The target is an acyl carrier protein from Chengkuizengella, or possibly one domain of it. Its site combines a largely hydrophobic helical surface with neighbouring loops and several acidic side chains. The binder is a nanobody, numbered sequentially along its chain rather than by an antibody convention. All structures and binding effects here are computed, and none is measured.

Target sequence: MEQFQMIVLELLSEEGCGVLPKEEIILSNRFIDLGFDSLKFAEFLIHLENRTGKEIPDEVLNLSLEESVEQFQKIIFSKYKG

Starting nanobody: EVQLVESGGGLVQPGGSLRLSCTTSTSFFKYLALGWYRQAPGKQRELVASISRRGSTNYADSMKGRFTISRDNARNTVFLEMNNLTTEDTAVYYCNANLRVLRDSGPSYWGQGTQVTVSS

Structure prediction before any mutation:
Amino acid sequence: MEQFQMIVLELLSEEGCGVLPKEEIILSNRFIDLGFDSLKFAEFLIHLENRTGKEIPDEVLNLSLEESVEQFQKIIFSKYKG
Amino acid sequence: EVQLVESGGGLVQPGGSLRLSCTTSTSFFKYLALGWYRQAPGKQRELVASISRRGSTNYADSMKGRFTISRDNARNTVFLEMNNLTTEDTAVYYCNANLRVLRDSGPSYWGQGTQVTVSS
Repeated sequence: MEQFQMIVLELLSEEGCGVLPKEEIILSNRFIDLGFDSLKFAEFLIHLENRTGKEIPDEVLNLSLEESVEQFQKIIFSKYKG
Repeated sequence: EVQLVESGGGLVQPGGSLRLSCTTSTSFFKYLALGWYRQAPGKQRELVASISRRGSTNYADSMKGRFTISRDNARNTVFLEMNNLTTEDTAVYYCNANLRVLRDSGPSYWGQGTQVTVSS
């Protein structure tokens, strides 16, 4: 899961789909605060699936941009653990 | 940025069949909900068929049993197979895509349309 968190942070950063340096991203950031819109979020999900080889749970598709990276990770960890 | 290109329209006799295709080159096609709409002259655009990202289909009542919507995510393509066509099916057919990655409504995209004409 630590490797998963590093991949997520990389993809949310300017190295991936986002606009901030990876070091400036914290779990309480909302996707809208990170400069994401629906298109960037779709690209993020595609890249995440490609990097991890795992399908994104349907519950992720019920988030809004006003929800945080932490909320996203809780859904993922809940589904991958089960 | 998402462009939808329809093909497969044309002139066909009553009782005939046509297969419409709609292709896009986006990397996130699997996250699109897709549909076909049509508009006859002087009428409002109406839903013909839709298909969810997971493949659930919905049809307008008058098309049920004659039309089939399907998707091929590997080829970024949605299809409409139309059978037993009548003159009442004459219209411009539009491909529609809606991005479904968040709870709120995402962007919606429309093709330019392809003409289907059913005439003896």

At the start, the binder's CDR1 rests against target I46 and pairs with E49, while its CDR2 arginines pair with target D58. CDR3 covers the target around S38 to L45 and reaches along L61 to E67. Each round mutates the best design so far, called the template, and is compared with it.

## Round 1

The S105->D and Y109->F change is predicted to help binding. In CDR3, neither serine nor aspartate at 105 holds a stable contact with the target, and both rings at 109 only graze target L39. The contacts do not explain the gain, and neither mutation can be credited alone. Both enter the template.

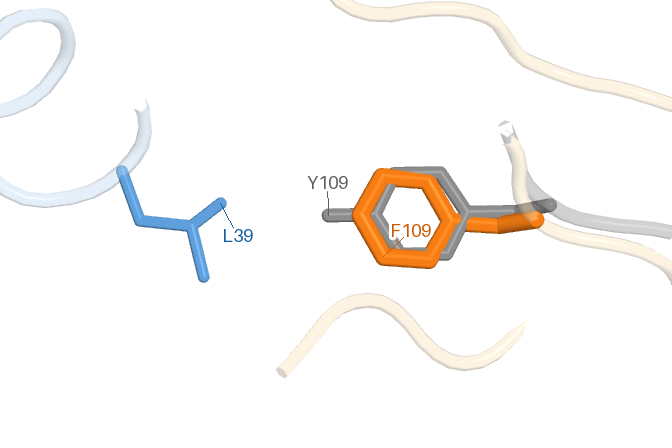
Y109->F near target L39, with the old side chain in gray, the new one in orange and target residues in blue. Here and below, any dashes link polar atoms that lie close in one sampled model; a bond that most other predictions lack is treated as absent in the text.

## Round 2

For S27->T with R103->M, predicted binding is far lower. CDR1 position 27 stays at the fringe of the site. In CDR3, R103 hydrogen-bonds to the target backbone from L61 to L63 and forms a salt bridge with E67, whereas methionine only leans on N62. Losing those polar links is a plausible cause, though the mutations are not separated. The template stands.

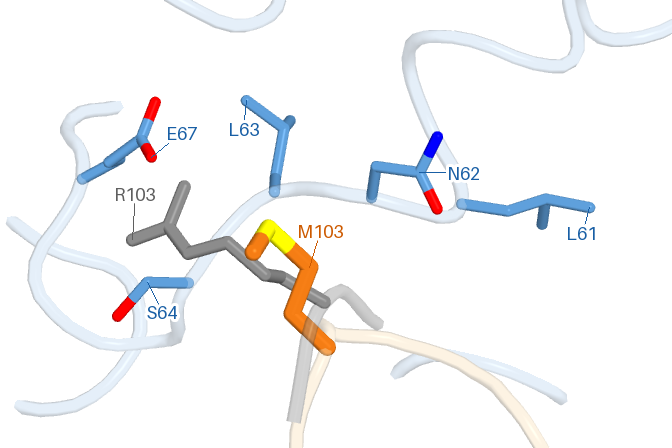
R103->M beside target L61, N62, L63, S64 and E67.

## Round 3

P107->R probably makes a better binder, according to the prediction. This CDR3 position trades proline's contact with target L39 for a salt bridge with D37, and binder D104 gains a hydrogen bond to target S64. A long, positive side chain appears to suit this acidic edge, and removing proline may also let the loop settle. R107 is carried forward.

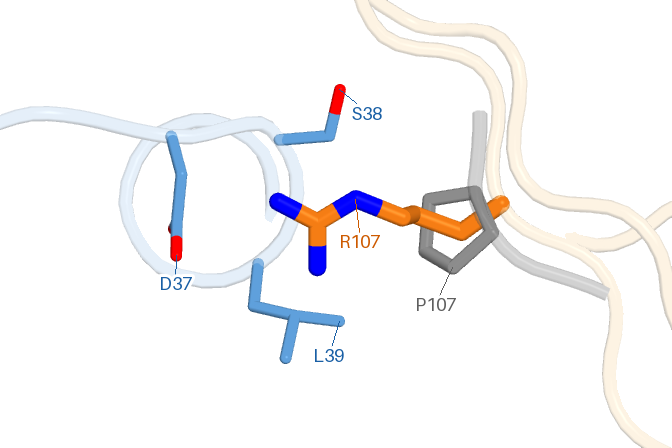
P107->R with target D37, S38 and L39.

## Round 4

The short version for R100->S with F109->H: much worse binding is expected. In the template these CDR3 residues merely brush target L61 and L39, respectively. The mutant cannot be placed reliably on the target, so there are no new contacts to explain the result. Both mutations are dropped.

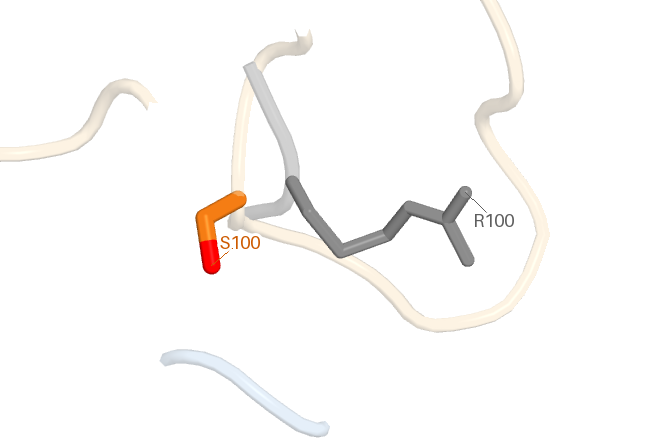
R100->S, with no target residue near enough to be drawn.

## Round 5

The R103->N change is predicted to hurt binding badly. Asparagine keeps the backbone hydrogen bond to target L63 and contact with S64, but loses N62 and the E67 salt bridge. Binder D104 also lets go of S64. This lone mutation suggests that arginine's reach and charge help secure the loop, and R103 stays.

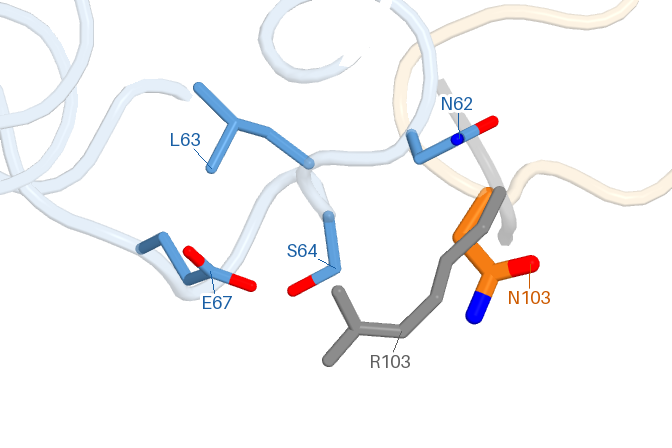
R103->N beside target N62, L63, S64 and E67.

## Round 6

For R100->K with L102->N, modelled binding is lower. Lysine skims target L61 just as arginine does. Asparagine at CDR3 position 102 gains hydrogen bonds to target S38 and the L61 backbone, but gives up leucine's packing against F41 and L63. Polar bonds seem poor compensation in this hydrophobic pocket, although the lysine may contribute. Neither is kept.

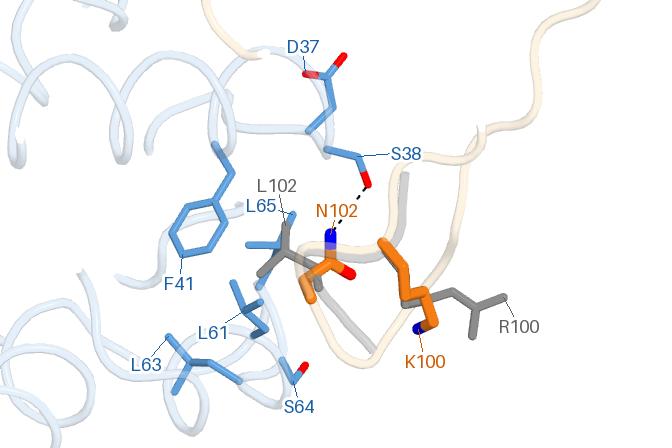
L102->N and R100->K with target D37, S38, F41, L61 and L63 to L65.

## Round 7

L99->N is computed to give a much worse binder. In CDR3, L99 lies against target S38, L39 and A42, and with asparagine no trustworthy bound arrangement emerges. A polar amide is presumably ill suited to covering this mostly nonpolar patch. Leucine remains.

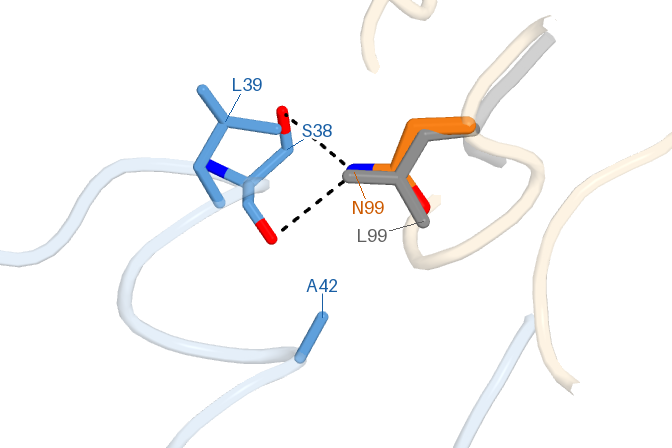
L99->N by target S38, L39 and A42.

## Round 8

The short version for L99->F: predicted binding is far worse. Phenylalanine meets the same target residues as leucine, but binder R54 loses its salt bridge with target E55, and binder R103 and D104 stop packing against S64. The larger ring may shift the binder. Taken with round 7, this suggests that position 99 needs leucine's shape as well as its hydrophobicity, and the template is unchanged.

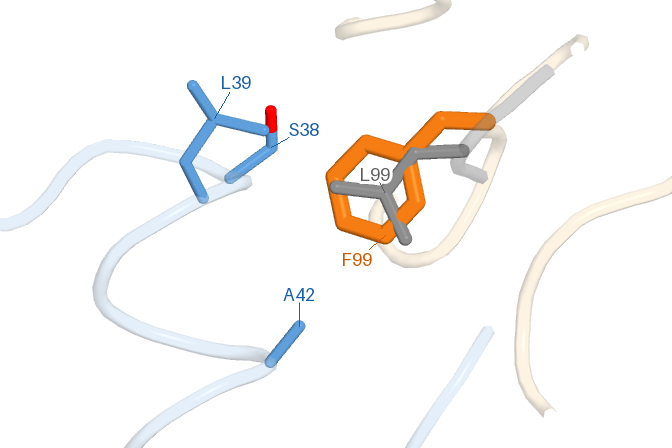
L99->F against target S38, L39 and A42.

## Round 9

The N98->L and D105->S change is predicted to hurt binding severely. CDR3 position 98 has no lasting target contact in either form. D105, however, now hydrogen-bonds to the side chain and backbone of target S38 and touches L65, while serine only brushes S38. Binder D104 loses its hold on S64 and L65 too. A loosened loop could explain the drop, though an indirect effect of L98 is possible. Both are discarded.

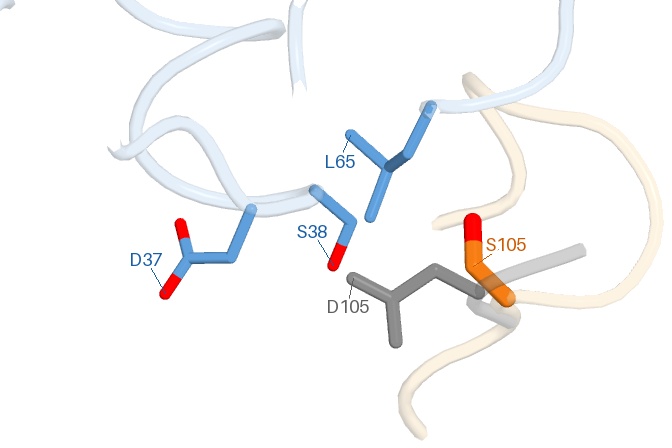
D105->S near target D37, S38 and L65.

## Round 10

For L102->F with G106->A, predicted binding is higher. Phenylalanine keeps leucine's contacts with target F41, L63 and L65 and extends to F31, D37 and S64, while binder R100 gains a hydrogen bond to target N62. The ring appears to fill the pocket more completely. A106 makes no stable contact but could stiffen CDR3, so the credit cannot be divided. Both join the template.

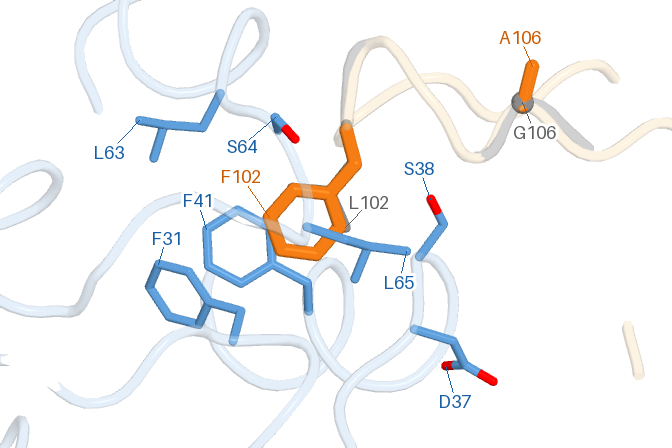
L102->F and G106->A with target F31, D37, S38, F41 and L63 to L65.

## Round 11

D105->S with F109->Y, which reverses round 1, is expected to make a far worse binder. Serine retains some hydrogen bonding to target S38, but loses the bond to its backbone and the packing against it. Position 109 still only grazes target L39. As in round 9, aspartate seems the better partner for S38, although again it is not changed alone. D105 and F109 stay.

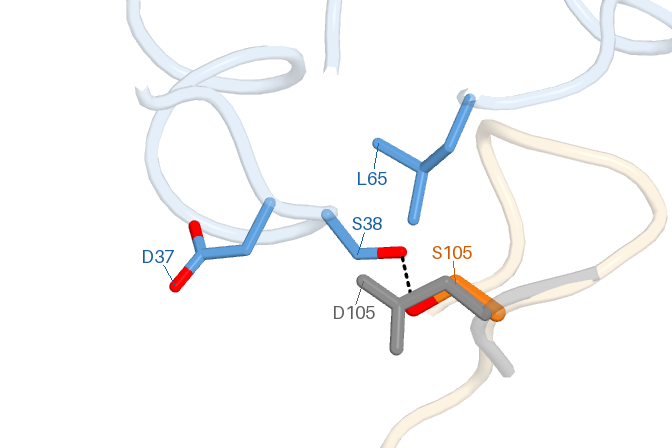
D105->S beside target D37, S38 and L65.

## Round 12

The short version for F28->L with R103->H: much weaker binding is predicted. In CDR1, F28 spans target L39, A42, E43 and I46, while the smaller leucine reaches only A42 and E43. Histidine at 103 preserves the packing along target N62 to S64 but loses the E67 salt bridge and the hydrogen bond to N62's backbone. Either set of losses could matter, and neither mutation is retained.

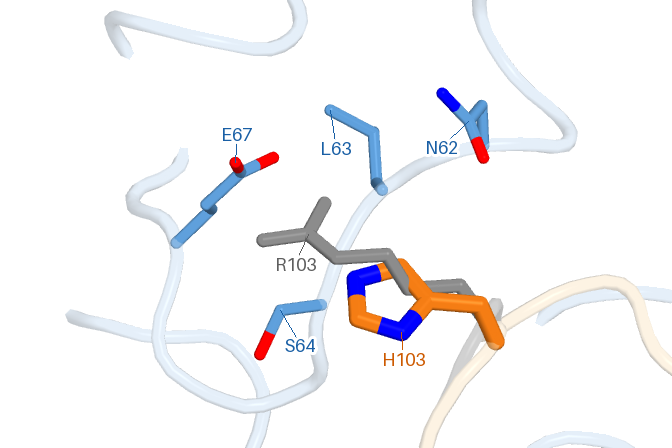
R103->H along target N62, L63, S64 and E67.

## Round 13

The R103->D change is predicted to hurt binding. Aspartate still touches target N62 and keeps the backbone bond to L63, but cannot pair with E67. Binder R100 also loses its bond to N62. The missing salt bridge fits the earlier results at 103, though the contacts do not explain why reversing the charge costs less than asparagine does on round 5's template. Arginine stays.

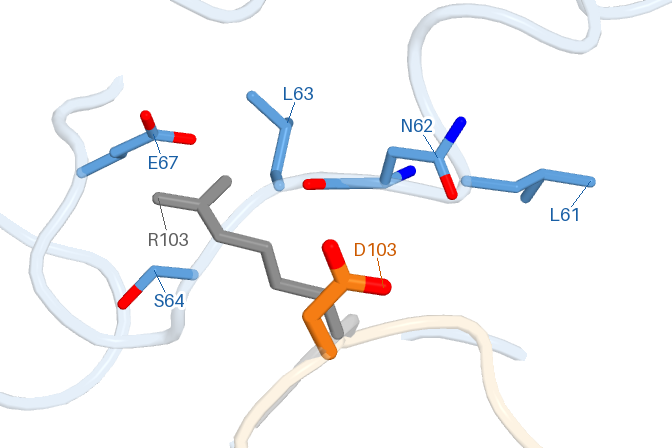
R103->D with target L61 to S64 and E67.

## Round 14

For F102->Y, computed binding is far lower. Tyrosine keeps all of phenylalanine's neighbours and adds target S38, yet binder F28 loses target I46 and binder R100 loses N62. The added hydroxyl finds no hydrogen-bond partner on the target, so it may be costly to bury or may nudge the binder out of position. F102 is kept.

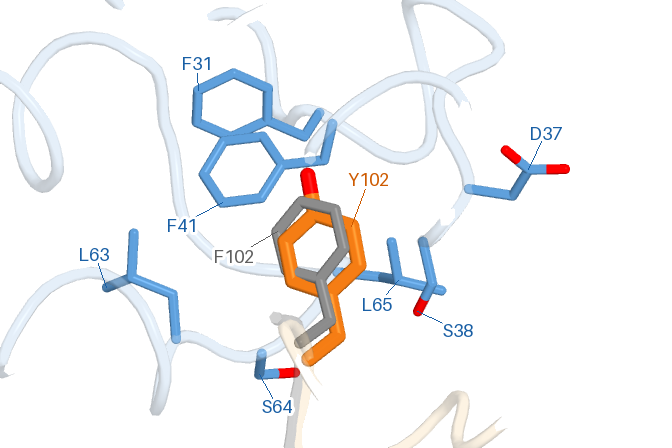
F102->Y among target F31, D37, S38, F41 and L63 to L65.

## Round 15

S27->F with R103->N probably makes a worse binder in the prediction. Phenylalanine turns a glancing CDR1 contact into packing against target E43 and I46. Asparagine this time keeps the hydrogen bonds to the N62 and L63 backbones, but again lacks the E67 salt bridge. The drop is milder than in round 5, but the template differs too, so F27 cannot be credited. Neither goes forward.

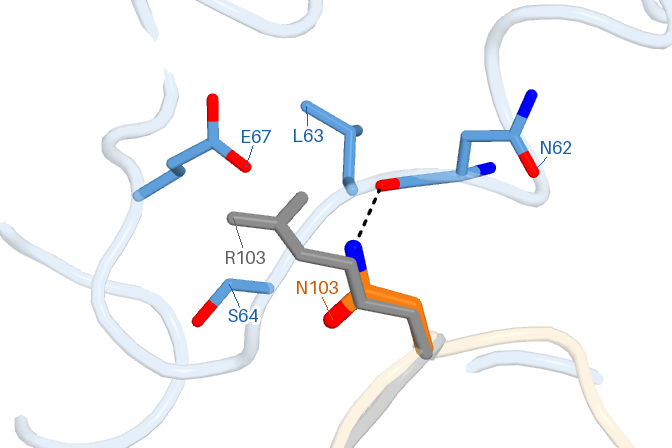
R103->N next to target N62, L63, S64 and E67.

## Round 16

The short version for F28->P with R103->T: worse binding is expected. Proline shrinks the CDR1 residue's footprint to target A42 alone. Threonine hydrogen-bonds to the target's L63 backbone but loses S64, E67 and the bond to N62's backbone. Both shorter side chains cover less of the target, which may explain the result. The template stands.

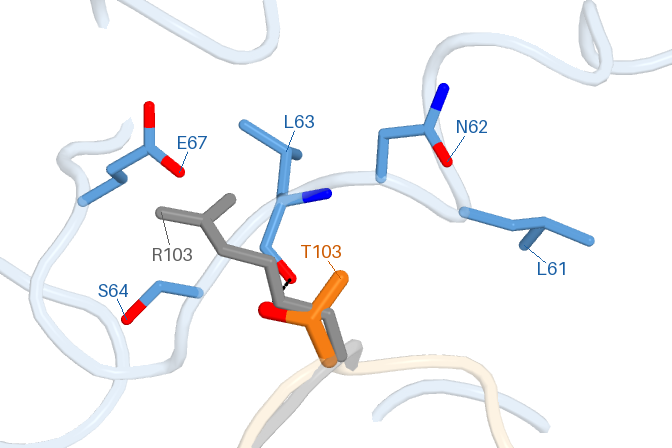
R103->T beside target L61 to S64 and E67.

## The resulting design

The best design is the round 10 template, carrying L102->F, S105->D, G106->A, P107->R and Y109->F. It is predicted to bind far better than the start, with a confidently modelled interface.

Final nanobody: EVQLVESGGGLVQPGGSLRLSCTTSTSFFKYLALGWYRQAPGKQRELVASISRRGSTNYADSMKGRFTISRDNARNTVFLEMNNLTTEDTAVYYCNANLRVFRDDARSFWGQGTQVTVSS

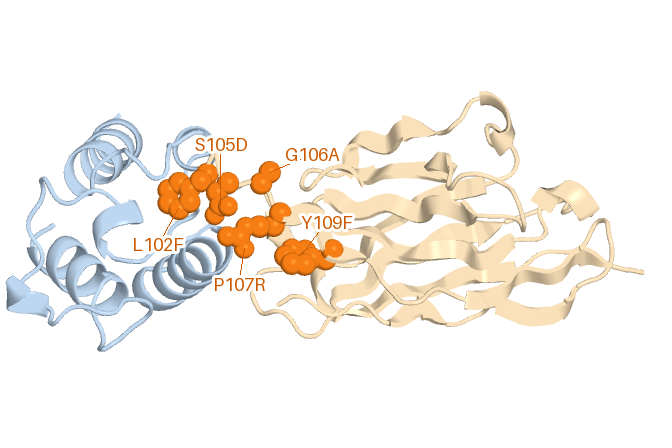
The final complex, with the target in pale blue, the binder in pale orange and the side chains that differ from the start as orange spheres.

## What this target wants

The predictions favor a closely fitted hydrophobic core: binder L99 over target L39 and A42, and F102 in the pocket lined by target F31, F41, L63 and L65. Binder F28 appears useful across the L39 to I46 helix, though it is only ever changed together with 103.

Around that core, they favor arginines facing acids, with binder R103 reaching target E67 and R107 reaching D37. Aspartate at binder 105 seems to suit target S38. Binder K30 and Y31 at target E49, R53 and R54 at D58, V101 in the core and D104 at S64 also carry the modelled interface, but are never mutated.

The predictions argue against polar groups at 99 or 102, an aromatic ring at 99, and giving up R103, since every replacement tried loses the E67 salt bridge and belongs to a poorer design. Even lightly engaged positions such as 100 and 109 deserve care, and extra contacts alone do not assure better predicted binding.